# Interface replacements in an antibody Fv designed against a SiaC family protein

The target was a SiaC family regulatory phosphoprotein domain-containing protein from Bacteroidota.

Target (residues unprefixed): MELISLESTKKTPNVLLDPSGKIRIGGRSIPEDASKFYDNILNWVLDYCHTPSDSTIVDIELEYFNSGSAKFVMQILRELSELLTEGKDLKVNWYYEEGDDDILERGEYYSSILDLEINFIETD

Starting Fv (heavy chain H: and light chain L:, each numbered sequentially): VH: EVQLVQSGAEVKKPGESLKISCKGSGYFFLRDSFGWVRQMPGKGLEWMGIIDPYDGDTRYSPSFQGQVTISADKSITTAYLQWSSLKASDTAMYYCARAFSSEDIMTVILWGQGTLVTVSS VL: DIVMTQTPLSSPVTLGQPASISCRSSQSLENSSGIEGLSWLQQRPGQPPRLLIYEAEFRKSGVPDRFSGSGAGTDFTLKISRVEAEDVGVYYCMQGKHEPPTFGGGTKVEIK

The two are predicted to dock like this:
Amino acid sequence: MELISLESTKKTPNVLLDPSGKIRIGGRSIPEDASKFYDNILNWVLDYCHTPSDSTIVDIELEYFNSGSAKFVMQILRELSELLTEGKDLKVNWYYEEGDDDILERGEYYSSILDLEINFIETD
Amino acid sequence: EVQLVQSGAEVKKPGESLKISCKGSGYFFLRDSFGWVRQMPGKGLEWMGIIDPYDGDTRYSPSFQGQVTISADKSITTAYLQWSSLKASDTAMYYCARAFSSEDIMTVILWGQGTLVTVSS
Amino acid sequence: DIVMTQTPLSSPVTLGQPASISCRSSQSLENSSGIEGLSWLQQRPGQPPRLLIYEAEFRKSGVPDRFSGSGAGTDFTLKISRVEAEDVGVYYCMQGKHEPPTFGGGTKVEIK
């Protein structure tokens, strides 16, 4: 599998997709067409989950994201959560700024609805 | 792993008081709420109300307002449903529900095993 | 209160055949973000309800892929592609967009 690294834009986050088991999505995610941006990322995750590393670390460092992005972020986490049912190690870190209840709330919702343990990390 | 464990079945007479409980075990978020749902014998599901255990904010469905009291003890992650004077028509299965609200949408994520309350003379 | 109308009330199905359950709401269940506040619940005989589908289309963890949800706004469908004996029970739609949350009247799925 190929390592994919995308730099952020005004409307899209930075993304690291490392087949060694490192996945990062950070910054702002407000694309007008979320499927156009996220479809390739989701397809990469699906392929990764076929032959995953023994340990996968996921860092979600989104400052804010729109509803279209929210559905894709949830789907990415949902696919990655299947690694746990296959006996692989998965650590999901969800970063949020102090007082940003909306970002924290989104992460808590995903943790609850996906039955996925998420490590919530407050930043200044 | 999150679980909801309700208190055991109750057999009561009309006019008696009753308080049943629902304990959340495992991980629980600040935004998780406890809901209560009634299912009368052979009937569907009826939403009774919900409590946020952190601040005690409680909202009832109109048909249950003033008929029951919903309360919580956040120190032990437990919600309660209480009647001051039971009626035979209170005979039903009572479910607690773990609910999460986000983006103005409430989702019931997990259901307790139910508490059967039988009220008869 | 938002009225949730389920059809059919009873769905006797031959083992291995599909089942389809409709749920209609008296108001749109879509929030400002395009998310549908519609869930599907399964209640097997003698058991508590359990969540099958959330946001109209997503399966809860552990739900078999023969279950699928679709729809938007006021019109929603739950499909079971091939009914198995363990699927016997009552299915409810539930809306969580409007206070108070409300349920459909239920659809009994049974093997004929």

All structures and binding effects were computed, not measured, and may be mistaken.

## CDR-L1 at target Ser67

The first candidate carried L:Gly34Asp, and its predicted binding was better than that of the starting design. Glycine had only grazed Lys71, whereas aspartate lay against Ser67 and hydrogen-bonded to it, probably anchoring the loop. Elsewhere, H:Asp32 gained a hydrogen bond to Ser112 and H:Arg98 a salt bridge with Asp115, while H:Phe29 lost several packing partners. This became the running best.

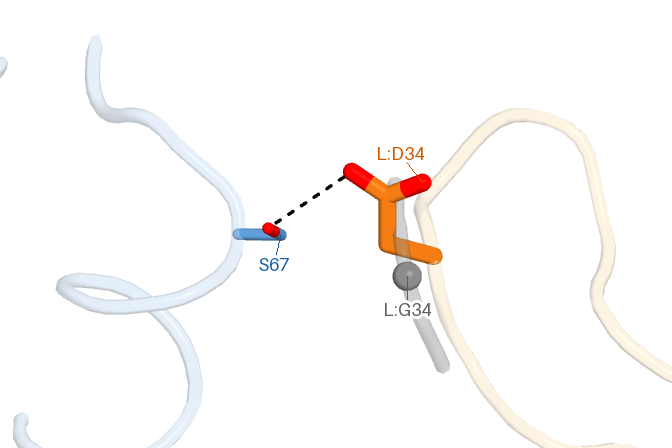
L:Gly34Asp beside target Ser67, with the old binder laid onto the new pose (old side chain gray, new orange, target blue). Dashes in these pictures mark polar contacts in a single prediction; the text counts only contacts that most of the models share.

## The heavy-chain loops and the CDR-L2 region

With H:Tyr27Arg, H:Arg98Pro and L:Tyr54Phe, the Fv was modelled to perform far worse than the running best. Proline removed the CDR-H3 salt bridge to Asp115, and H:Phe100 and H:Ile109 came away from Ser112, suggesting a distorted loop. H:Arg27 stayed peripheral and framework residue L:Phe54 still met Met74 and Ile113, leaving proline the likeliest, though unproven, cause.

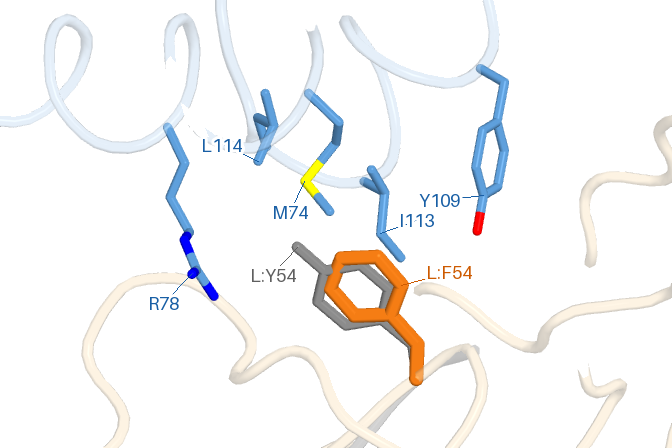
L:Tyr54Phe among target Met74, Arg78, Tyr109, Ile113 and Leu114.

Together, H:Phe100Tyr, L:Ile35Val and L:Phe58Asp were predicted to reduce affinity sharply. H:Tyr100 no longer rested on Glu108, and L:Val35 had no stable target contact. L:Asp58 formed a salt bridge with Lys71 but left Gln75, and L:Asp34 released Ser67. The new charge pairing apparently could not repay these losses.

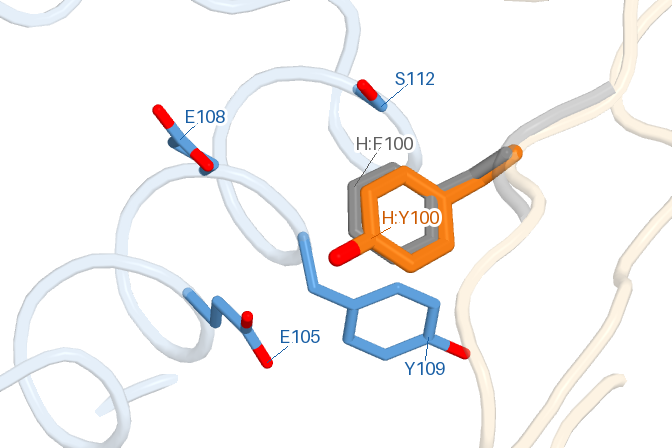
H:Phe100Tyr with target Glu105, Glu108, Tyr109 and Ser112.

Swapping in H:Arg98Lys, H:Phe100Trp and L:Glu55Gln was expected to leave a much weaker binder. Lysine hydrogen-bonded to Ser112 instead of pairing with Asp115, the bulkier tryptophan lost Ser112, and glutamine traded a hydrogen bond to Tyr109 for contact with Met74. L:Asp34 again left Ser67. Each conservative replacement thus altered its contacts, though their costs could not be separated.

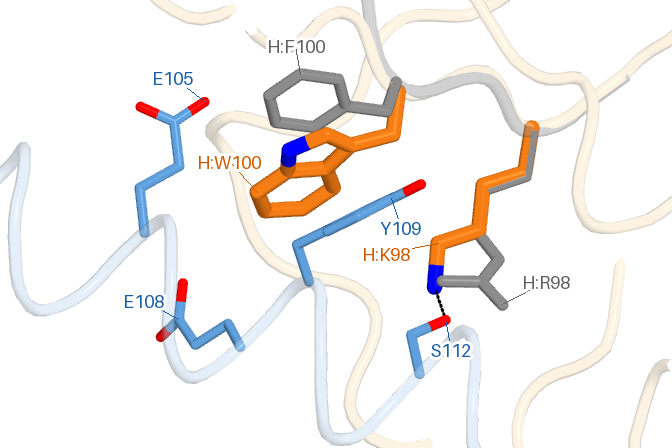
H:Phe100Trp and H:Arg98Lys near target Glu108, Tyr109 and Ser112, with the old binder laid onto the new pose.

Computed binding after H:Phe29Leu, H:Ser102Thr and H:Ile109Val was worse than that of the running best. Leucine withdrew from Asp115 and Leu116, threonine touched Glu105 without serine's hydrogen bond, and the shorter valine kept Ile113 but lost Ser112. The Fv also shifted, breaking its salt bridges to Glu108 and Asp115, which may have outweighed a new one to Asp101.

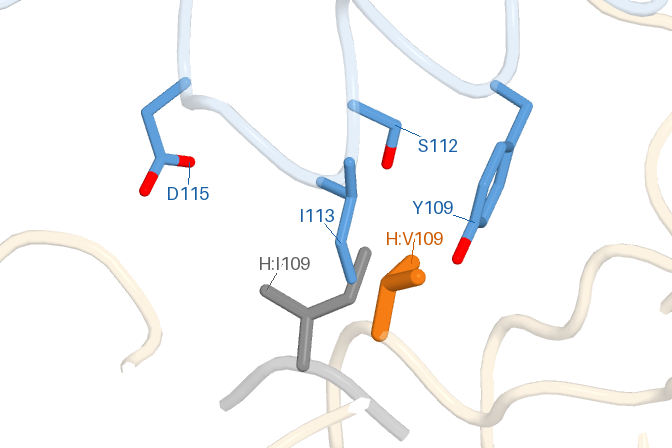
H:Ile109Val with target Tyr109, Ser112, Ile113 and Asp115.

## CDR-H1 and the light-chain loops

The candidate bearing H:Arg31Tyr, L:Ser33Asp and L:Ile35Val performed far worse than the running best in the predictions. It could not be placed reliably on the target, so its contacts were unknown. H:Arg31 had formed salt bridges with Glu105 and Glu108, while both light-chain residues had been marginal, making the lost positive charge a plausible cause.

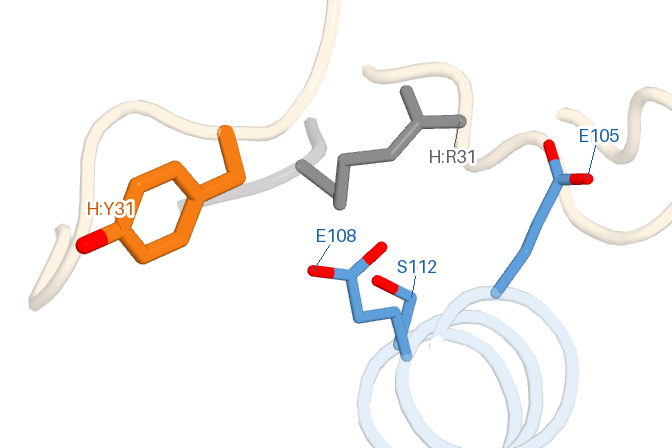
H:Arg31Tyr laid onto the earlier pose, beside target Glu105, Glu108 and Ser112.

L:Phe58Leu alone was predicted to reduce affinity greatly. The phenyl ring had covered Lys71, Met74 and Gln75 on a helical part of the target, whereas leucine made no lasting contact, and L:Asp34 lost Ser67. This surface seemed to need a broad ring as well as hydrophobicity.

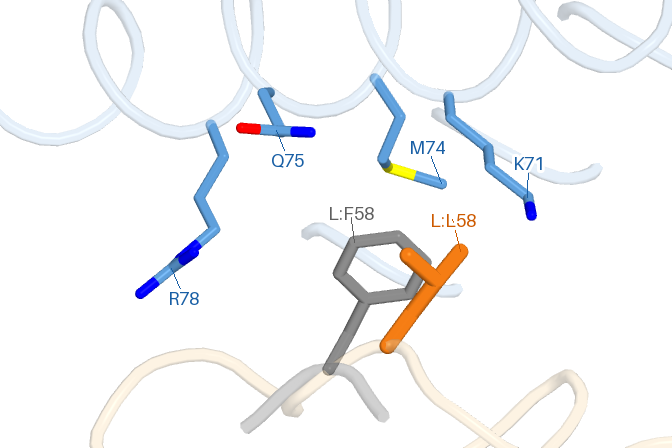
L:Phe58Leu with target Lys71, Met74, Gln75 and Arg78.

Introducing L:Ser33Leu was expected to give a weaker binder. Both side chains merely brushed Ser67 and Arg106, so the contacts did not explain the decline.

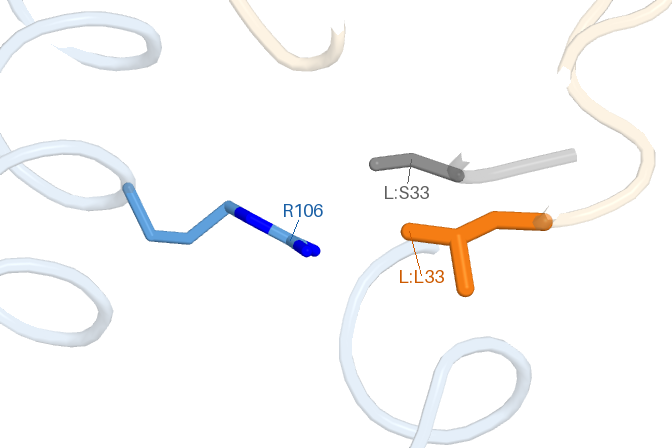
L:Ser33Leu near target Arg106, with the old binder laid onto the new pose.

Modelled binding after H:Ile109Val, L:Ser33Arg and L:Glu57His was far worse than that of the running best. No dependable binding geometry emerged. The replacements shortened a side chain resting on Ser112 and Ile113, put a positive charge near Arg106 and removed an acidic partner of Lys71. Poorer charge matching may therefore have contributed.

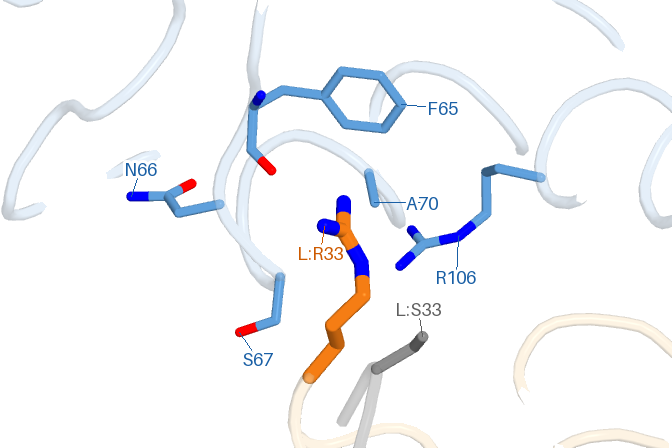
L:Ser33Arg laid onto the earlier pose, near target Phe65, Asn66, Ser67, Ala70 and Arg106.

## CDR-H3 and the light-chain contacts

The form with H:Thr107Val, L:Ile35Met and L:Phe58Tyr was computed to perform better than the running best. Valine kept threonine's contact with Ile113, offering that nonpolar residue a methyl group in place of a hydroxyl. Methionine lightly touched Tyr109 instead of Arg106, and tyrosine kept an aromatic ring on Met74. Better nonpolar matching was a possible explanation, although no replacement was isolated and H:Asp104 now lay near the like-charged Glu105. All three were carried forward.

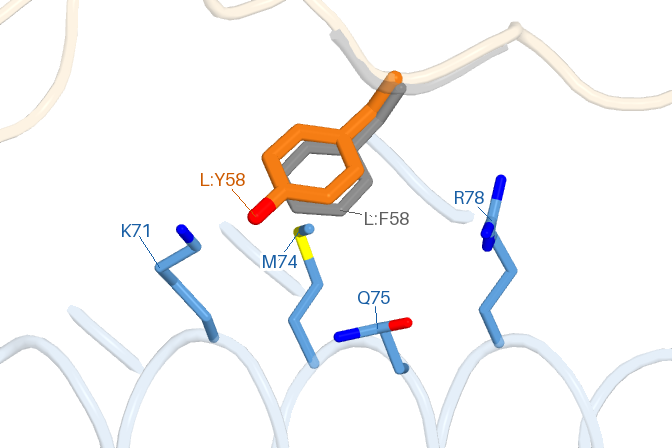
L:Phe58Tyr with target Lys71, Met74, Gln75 and Arg78.

Against this new running best, H:Phe100His, H:Asp104His and L:Asp34Asn were predicted to reduce affinity. H:His104 removed the like-charge pairing with Glu105, and L:Asn34 held Ser67 while adding a backbone hydrogen bond with Lys71. The smaller, more polar H:His100 lost its packing against Glu108, perhaps outweighing both changes.

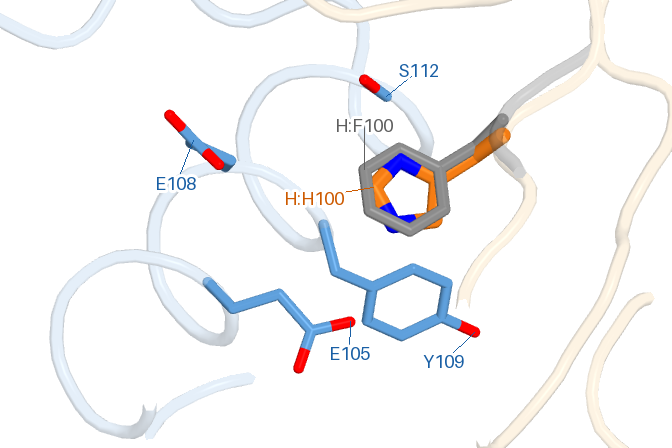
H:Phe100His with target Glu105, Glu108, Tyr109 and Ser112.

## CDR-H1, CDR-L2 and CDR-L1

Swapping in H:Arg31Ser was expected to leave a much weaker binder. Serine still touched Glu108 and gained a hydrogen bond to Ser112, but the salt bridge to Glu108 was gone. Like the earlier tyrosine candidate, this suggested a need for positive charge here.

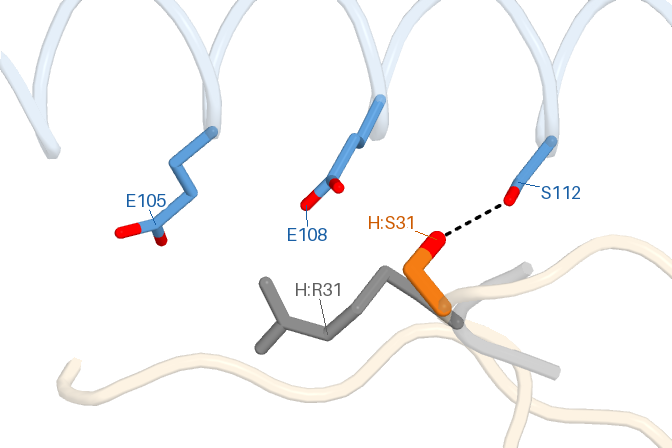
H:Arg31Ser with target Glu105, Glu108 and Ser112.

Predicted binding after H:Phe29Leu alone was worse than that of the running best. Phenylalanine had leaned on Asp115, while leucine found no consistent partner. New contacts from L:Met35 to Lys71 and Met74 apparently did not compensate.

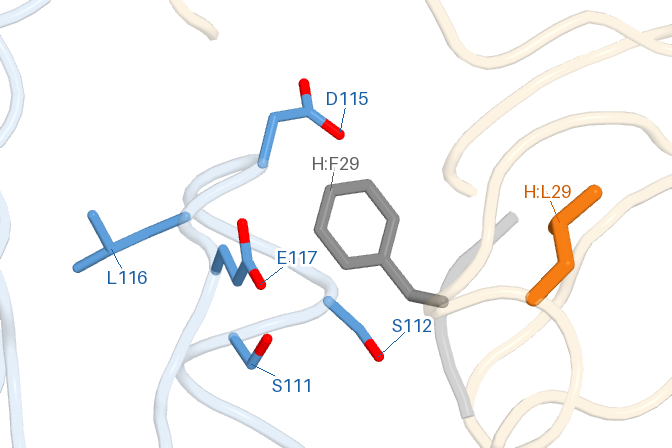
H:Phe29Leu with target Ser111, Ser112, Asp115, Leu116 and Glu117.

The L:Tyr58Lys form was modelled to perform far worse than the running best. Lysine scarcely reached Met74, where the ring had rested, and the contacts of H:Ile105 with Tyr109 and H:Val107 with Ile113 disappeared, as did the hydrogen bond from L:Asp34 to Ser67. The ring probably helped seat the wider interface, and nearby Lys71 and Arg78 may also have repelled lysine.

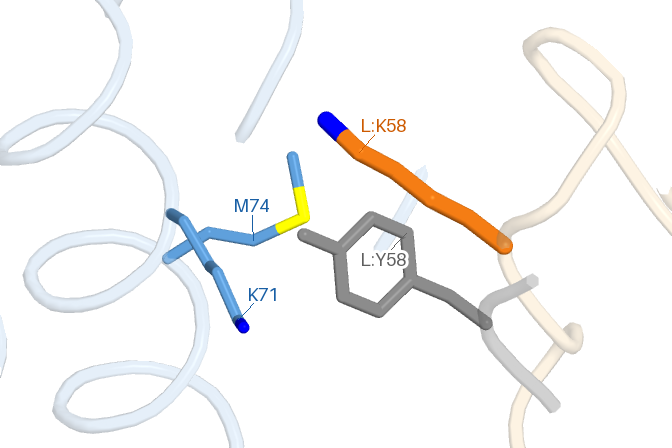
L:Tyr58Lys with target Lys71 and Met74.

In combination, H:Phe29Leu, L:Ser33Asp and L:Gly37Met were predicted to enhance affinity over the running best. Aspartate turned a glancing contact with Arg106 into packing and a salt bridge, while H:Leu29 lost Asp115 and L:Met37, like glycine, made no stable target contact. H:Arg98 also gained a hydrogen bond to the Ser112 backbone, and H:Asp104 no longer sat close to Glu105.

Since H:Phe29Leu alone had been unfavorable, the salt bridge was the most plausible source of the gain. However, L:Ser33Asp was never tested alone and had not rescued the H:Arg31Tyr candidate. All three replacements were kept.

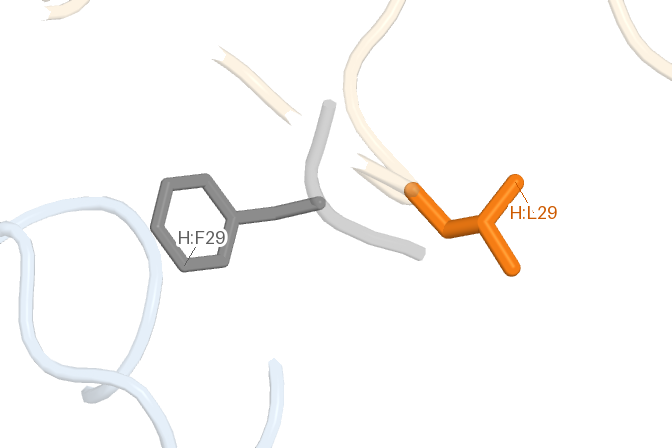
H:Phe29Leu, with the old binder laid onto the new pose and no target residue close enough to draw.

## The complete interface

The last candidate was the best overall, with far better predicted binding than the starting design and a confidently modelled interface. It carried H:Phe29Leu, H:Thr107Val, L:Ser33Asp, L:Gly34Asp, L:Ile35Met, L:Gly37Met and L:Phe58Tyr.

Final Fv: VH: EVQLVQSGAEVKKPGESLKISCKGSGYFLLRDSFGWVRQMPGKGLEWMGIIDPYDGDTRYSPSFQGQVTISADKSITTAYLQWSSLKASDTAMYYCARAFSSEDIMVVILWGQGTLVTVSS VL: DIVMTQTPLSSPVTLGQPASISCRSSQSLENSDDMEMLSWLQQRPGQPPRLLIYEAEYRKSGVPDRFSGSGAGTDFTLKISRVEAEDVGVYYCMQGKHEPPTFGGGTKVEIK

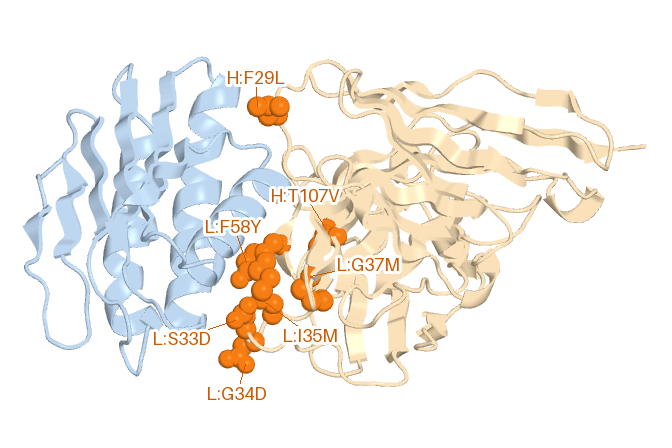
The final complex, with the target pale blue, the binder pale orange and side chains that differ from the start as orange spheres.

The predictions favored aromatic and nonpolar packing on the target's helices, supported by complementary charges. Single replacements gave the firmest evidence: arginine at H:31 to pair with Glu108, an aromatic ring at L:58 over Met74 and Gln75, and aspartate rather than glycine at L:34 to hydrogen-bond with Ser67.

Combined replacements gave more tentative support to aspartate at L:33 facing Arg106, arginine at H:98 facing Asp115, and phenylalanine at H:100 across Glu108, Tyr109 and Ser112. The same held for the branched, nonpolar H:Val107 and H:Ile109 on Ile113, and for hydrogen bonds from H:Ser102 to Glu105 and L:Glu55 to Tyr109.

The predictions disfavored removing the charge at H:31, losing the ring at L:58 and placing leucine at L:33. Leucine at H:29 was also unfavorable alone, despite its place in the final design. Every candidate that replaced H:Arg98 or H:Phe100 fell behind, always with other replacements present, so the predictions favored keeping both over even closely related side chains.